Substitutions in a minibinder against a Paenochrobactrum HAD superfamily hydrolase

The binder covers a mostly helical surface of a HAD superfamily hydrolase (TIGR01509 family) from Paenochrobactrum, where leucine and aromatic side chains lie among polar and charged ones. The structures and binding effects described here, however reasonable, are computed rather than measured.

Target sequence, possibly one domain of the protein: MMHKPELVIFDCDGVLIDSEILSSRTLSEALRRANVDLSPMDVHLHFTGKSERDIRRICEDEYGLTDTDAVFSSWHETLYEAFAVDLMPMDGMPDLVRSLQVKKSVASNSRNERLLLSLGRTVLWESLAPHVYGADSVKNPKPAPDLLLHCAAQHKVKPEASIMIDDSPHGISAAVAAGMMPVGFIDLNDPRPNREIILRKAGAAHIAKGAEELREILRILGCRFDEAEHLHG

Starting binder, 82 residues: NSEKKFKRVLLQSKFLLKITKDEEDKKILREMIKLLKKKEYSKLTKLSTKIIANQKKKKSSNEALIFLAKMFKKIMKEKEKQ

Computed backbone of the complex, before any changes:
Amino acid sequence: MMHKPELVIFDCDGVLIDSEILSSRTLSEALRRANVDLSPMDVHLHFTGKSERDIRRICEDEYGLTDTDAVFSSWHETLYEAFAVDLMPMDGMPDLVRSLQVKKSVASNSRNERLLLSLGRTVLWESLAPHVYGADSVKNPKPAPDLLLHCAAQHKVKPEASIMIDDSPHGISAAVAAGMMPVGFIDLNDPRPNREIILRKAGAAHIAKGAEELREILRILGCRFDEAEHLHG
Amino acid sequence: NSEKKFKRVLLQSKFLLKITKDEEDKKILREMIKLLKKKEYSKLTKLSTKIIANQKKKKSSNEALIFLAKMFKKIMKEKEKQ
Repeated sequence: MMHKPELVIFDCDGVLIDSEILSSRTLSEALRRANVDLSPMDVHLHFTGKSERDIRRICEDEYGLTDTDAVFSSWHETLYEAFAVDLMPMDGMPDLVRSLQVKKSVASNSRNERLLLSLGRTVLWESLAPHVYGADSVKNPKPAPDLLLHCAAQHKVKPEASIMIDDSPHGISAAVAAGMMPVGFIDLNDPRPNREIILRKAGAAHIAKGAEELREILRILGCRFDEAEHLHG
Repeated sequence: NSEKKFKRVLLQSKFLLKITKDEEDKKILREMIKLLKKKEYSKLTKLSTKIIANQKKKKSSNEALIFLAKMFKKIMKEKEKQ
């Protein structure tokens, strides 16, 4: 039986920010310039949800990439330019996160620098900082439980009172390993097939299709939301 | 509200300082934080302009430092229009 929730941990990419298409497009372009012919959809299917460390290893081991540092430096440049121009919060998530009355954290397989250059551009930063943790905050990224346990420790909350929200099987597996409530999130605009089946196979106890369903699932799990706040300027 | 936006940049500068390994970049960030706390915005504008110019000269620029410097200058530009 779930205790009253004391902490909600959010994945960043594909949950809080609409960044995965930008990431997949720009990485595809960088890889193609290095003669690794992966389309944006190939990149999205194969790499989304993985840490950069793991993506680099796959590119080297499976695709023969030998100038990995140069390619990924070039990718970061174009990625961060795309974030500056095109990055938007995920629909409905700013209001959900702002109104949610519980301790909150971010747990992402992205590097902390990337989180500053992506999430940090949005109003969500104010609702979530300083509890924003990327893969470089711990030894082992998702699907290991390390990052989620780190989030809970920073808030002095037990895993059993924690909810993890992730659109990747890696994050769902990490939640199960950490003893947390795993909630799968599905962006309705994600072109990849079989998202619900994949997340349930990883152990998701609930599936939310978009922010409105997520709000309702969080209420069912015992979270409260503020009414609209008055401006106090 | 300019002061709320300056506080955001201060917190982001502290976040970046915690994850930065390069000693020259740490020195720059400590100075940015100092100037933000003291509200010495004219000096921070000069520093921010220098950061952007110097980083553009580097083979491997620090995109997060550039981001903070540009954000501060944007806030100052908005403040001057009020």

Binder helix 1 presents R8, Q12, F15, L16 and I19 to the target, mainly around L116, W125 and E126. From binder helix 4, E63 meets target Y80, and F67 rests against target L116, L117 and R121. Every substitution is in the binder, and each trial is compared with the reference, the best design up to that point.

In trial 1, N1S+F15Y+E63P is predicted to boost binding and becomes the reference. Y15 keeps the phenylalanine's packing against target L116, W125 and V132, while adding hydrogen bonds to N112 and the V132 backbone. P63 retains the contact with target Y80 and also reaches E113 and L117, perhaps helped by removing a negative charge near E113. Position 1 makes no lasting contact, and the individual contributions are unresolved.

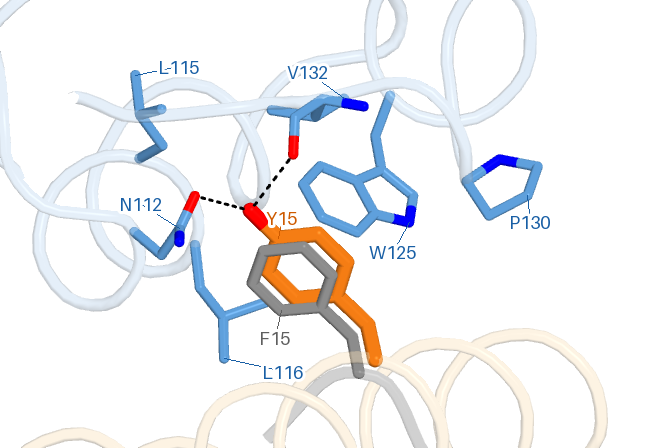
F15Y with target N112, L116, W125 and V132, showing the old side chain in gray, the new in orange and target residues in blue. Each close-up shows one of several predicted models, with close polar atoms joined by dashes; the text counts only contacts that most of the models share.

Trial 2, R8E+I19V+A64V, is expected to reduce affinity sharply, and no reliable binding arrangement emerges. In the reference, R8 forms a salt bridge with target E126, I19 lies against N112, and A64 grazes E113, L116 and L117. Placing a glutamate opposite E126 is a plausible cause, although either valine could contribute.

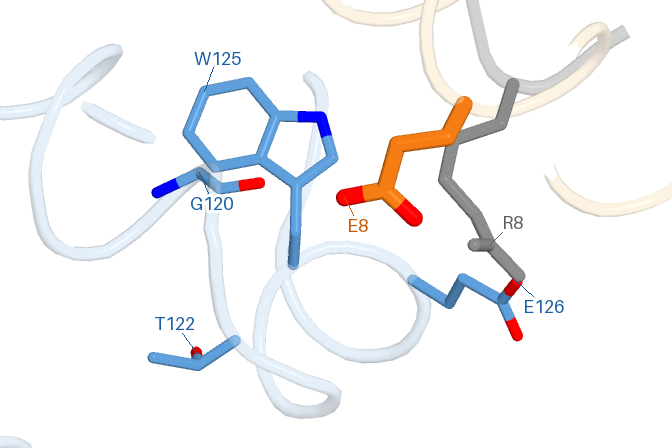
R8E with target G120, T122, W125 and E126.

For K4Q+S13V+A64M, trial 3, the prediction is greatly diminished binding. M64 packs against target E113 and L116 more fully than alanine, but binder P63 loses Y80 and E113. Q4 only brushes target E126, and position 13 stays out of contact. The displacement of P63 may matter, but its cause is unclear.

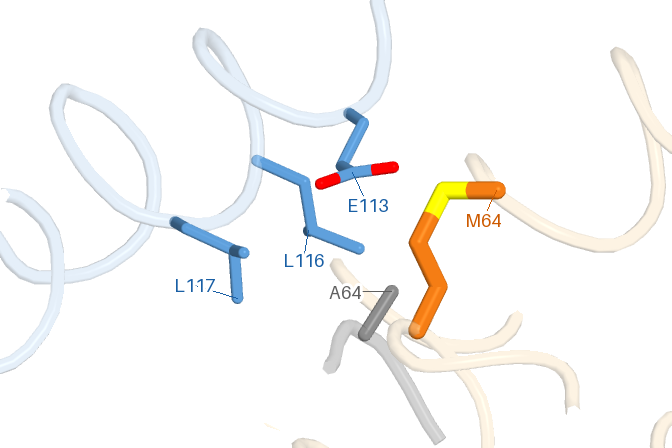
A64M with target E113, L116 and L117.

L16A alone, in trial 4, is expected to enhance affinity and is carried forward. The leucine packs against target L116, whereas the alanine scarcely reaches it, and binder P63 also loses L117. Reduced contact does not itself explain a gain, though a smaller side chain may relieve crowding around L116.

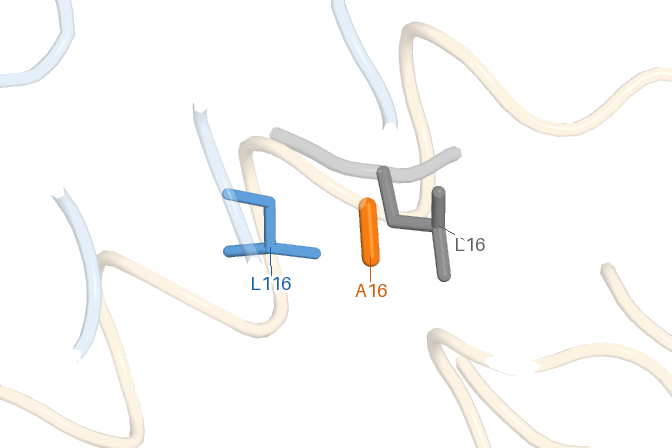
L16A with target L116.

Trial 5 introduces Y15N+K18W, which is predicted to diminish binding severely and leaves the binder's placement uncertain. Asparagine can form hydrogen bonds but lacks the ring that spans target L116, W125 and V132, and is probably too short to replace the tyrosine hydroxyl. Tryptophan also adds bulk where K18 only skims target P130, so either change could be responsible.

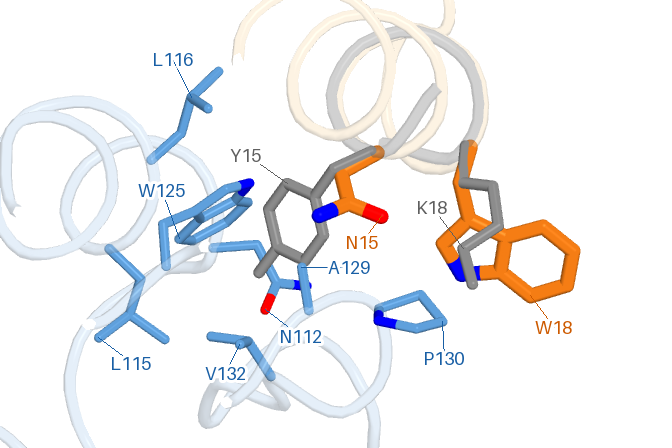
Y15N+K18W, laid onto the earlier design's pose, with target N112, L116, W125, P130 and V132.

With K4Q+M32H in trial 6, binding is predicted to be boosted, and this variant becomes the reference. Lysine and glutamine at position 4 both lightly touch target E126, and neither residue at position 32, in helix 2, has a steady partner on the target. The contacts do not account for the gain.

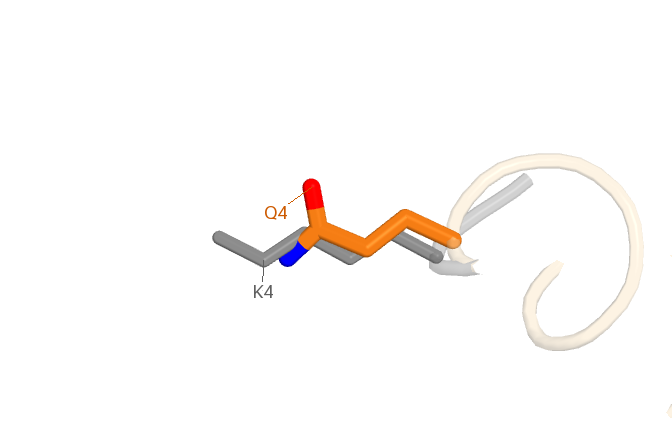
K4Q, with no target residue near enough to be drawn.

In trial 7, S61P+A64M+F72N is expected to leave affinity about the same, so the reference stands. M64 replaces alanine's slight contact with target L116 and L117 by packing against E113 and L116, and binder P63 regains L117. Loop position 61 and helix 4 position 72 do not engage the target before or after.

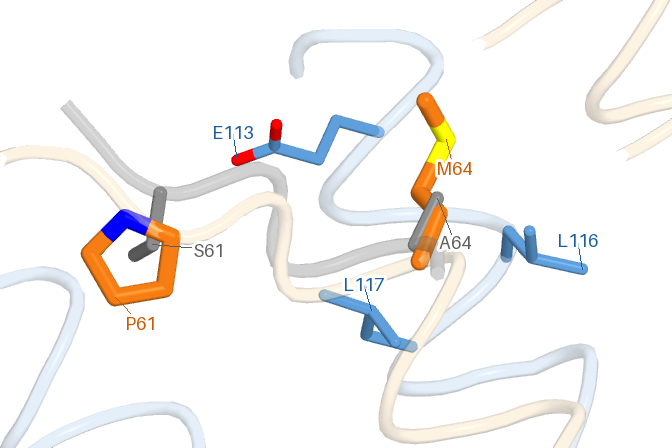
A64M and S61P with target E113, L116 and L117.

A large reduction in affinity is expected from L11R+A64L in trial 8. R11 forms a salt bridge with target E126, where leucine only grazes W125 and E126. L64 packs against target E113, L116 and L117, and binder P63 gains L117. These additions do not explain the loss, although branched leucine may fit poorly at position 64, or R11 may compete with binder R8 for the same glutamate.

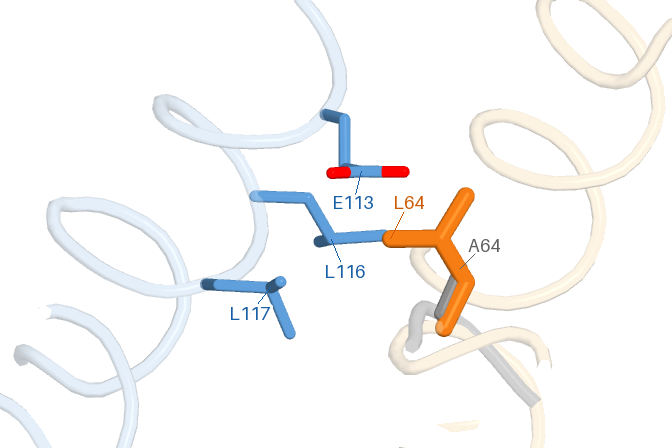
A64L with target E113, L116 and L117.

Trial 9, M71T, is predicted to have little effect on binding and is not kept. Neither side chain at this helix 4 position makes steady contact with the target, which is consistent with tolerance of a smaller, more polar residue.

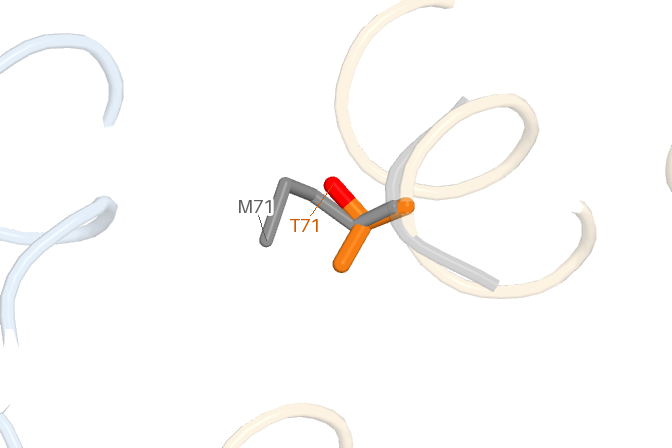
M71T, with no target residue near enough to be drawn.

S61P+N62S+A64M, in trial 10, leaves predicted binding essentially unchanged and is set aside. Both loop positions remain out of contact, while M64 again lies against target E113 and L116 with no evident net benefit.

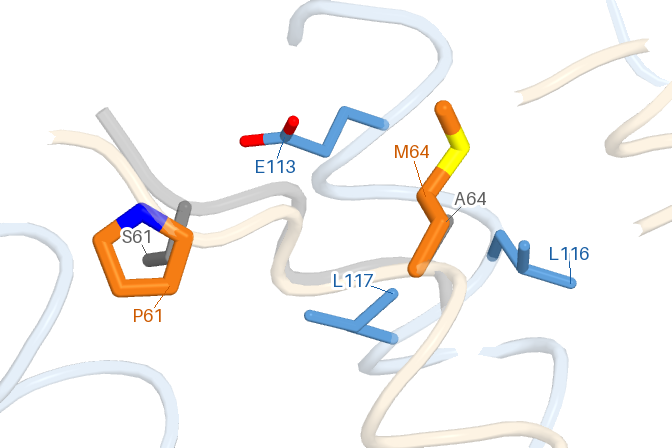
A64M and S61P with target E113, L116 and L117.

In trial 11, K37E is expected to make little difference to affinity, and the reference is retained. The charge reversal falls in helix 2, at a position with no steady target contact. Elsewhere, binder Q4 gains a hydrogen bond to target E126, apparently to little effect.

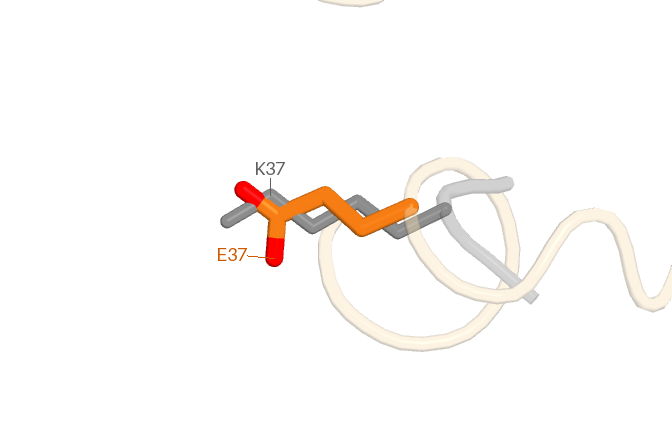
K37E, with no target residue near enough to be drawn.

Trial 12 tests A64M alone, which is predicted to leave binding about level and is not adopted. Methionine packs against target E113 and L116, and binder P63 regains L117, so extra contact here need not be an advantage. Because A64M is tolerated and K4Q belongs to the reference, S13V becomes a suspect for the loss in trial 3. That design still had L16, however, which may have left less room for methionine.

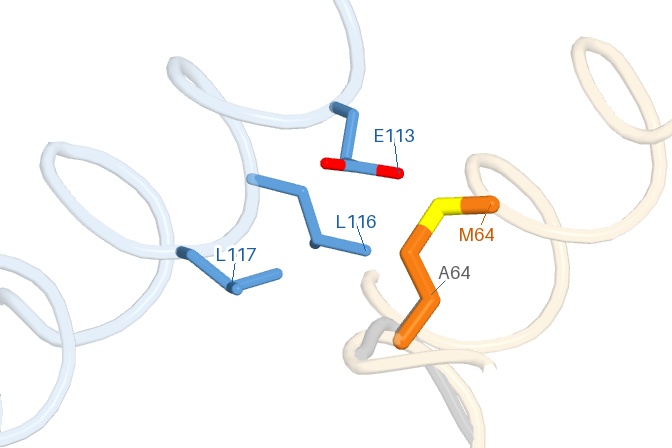
A64M with target E113, L116 and L117.

Expected affinity also holds steady with S42K+A64M in trial 13, so the reference stays. M64 and P63 make the same contacts as in the preceding trial, and position 42 in helix 3 engages the target as neither serine nor lysine.

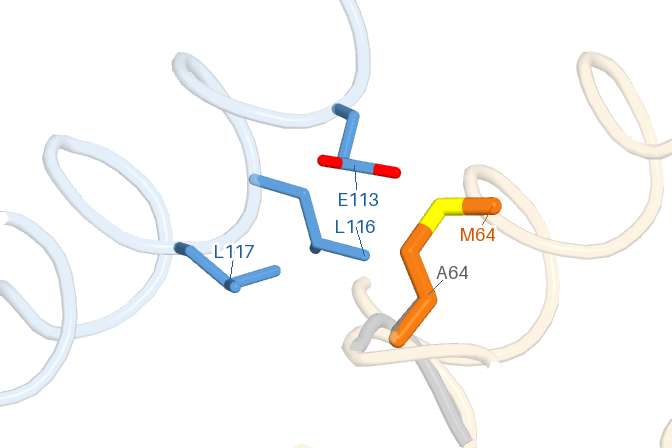
A64M with target E113, L116 and L117.

Q12R+I19S, trial 14, is predicted to diminish binding. R12 preserves the glutamine's packing against target L116 and W125 and its hydrogen bond to the G120 backbone. It also forms a salt bridge with E126, but binder R8 loses its own, suggesting an exchange of partners rather than an addition. S19 still meets target N112, though with less nonpolar surface than isoleucine, and binder P63 gains L117. Either substitution could underlie the decline.

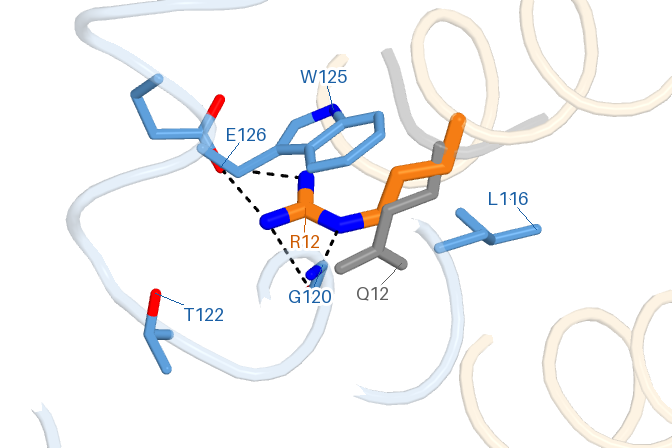
Q12R with target L116, G120, W125 and E126.

In trial 15, R8L+F67A is expected to reduce affinity. L8 retains contact with target W125 but gives up V123 and the salt bridge to E126. A67 only brushes target L117 and R121, where phenylalanine packs against both and against L116. New contacts from binder L11 to target E126 and binder M71 to target R121 apparently do not compensate, and the two substitutions' effects cannot be separated.

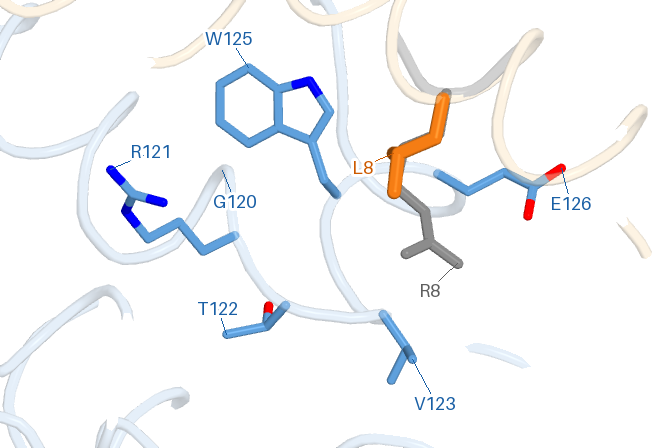
R8L with target V123, W125 and E126.

The best design overall is the reference from trial 6, which carries N1S+K4Q+F15Y+L16A+M32H+E63P. It has a confidently modelled interface and is predicted to bind far better than the starting binder.

Final binder: SSEQKFKRVLLQSKYALKITKDEEDKKILREHIKLLKKKEYSKLTKLSTKIIANQKKKKSSNPALIFLAKMFKKIMKEKEKQ

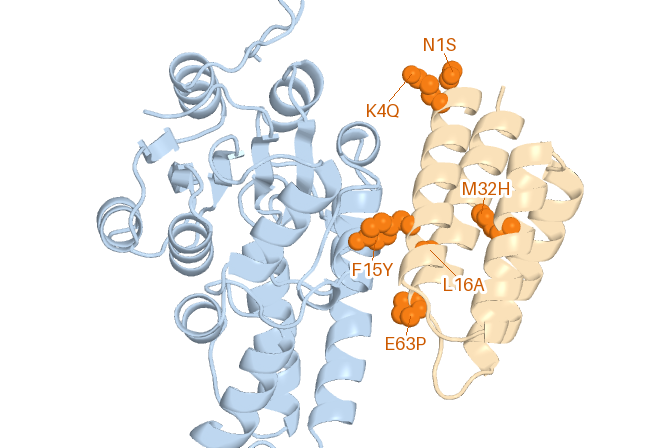
The final complex, with the target in pale blue, the binder in pale orange and side chains that differ from the start as orange spheres.

The predictions favor an interface carried by binder helices 1 and 4. On helix 1, they favor arginine at position 8 opposite target E126, glutamine at 12 bonding to the G120 backbone, and tyrosine at 15 covering L116, W125 and V132 while bonding to N112 and the V132 backbone. A small residue suits position 16 beside target L116, the only gain traced to a single substitution, and isoleucine is retained at 19 against N112. On helix 4, they favor proline at 63 against target Y80 and E113, and an aromatic ring at 67 over L116, L117 and R121. Alanine suffices at 64, where methionine adds nothing.

The changes to avoid are inferred from combined substitutions and are therefore less certain. They include losing the positive charge at binder position 8, adding another arginine near target E126, removing the ring at 15 or 67, shortening the side chain at 19, and placing valine at 13, tryptophan at 18 or a branched residue at 64.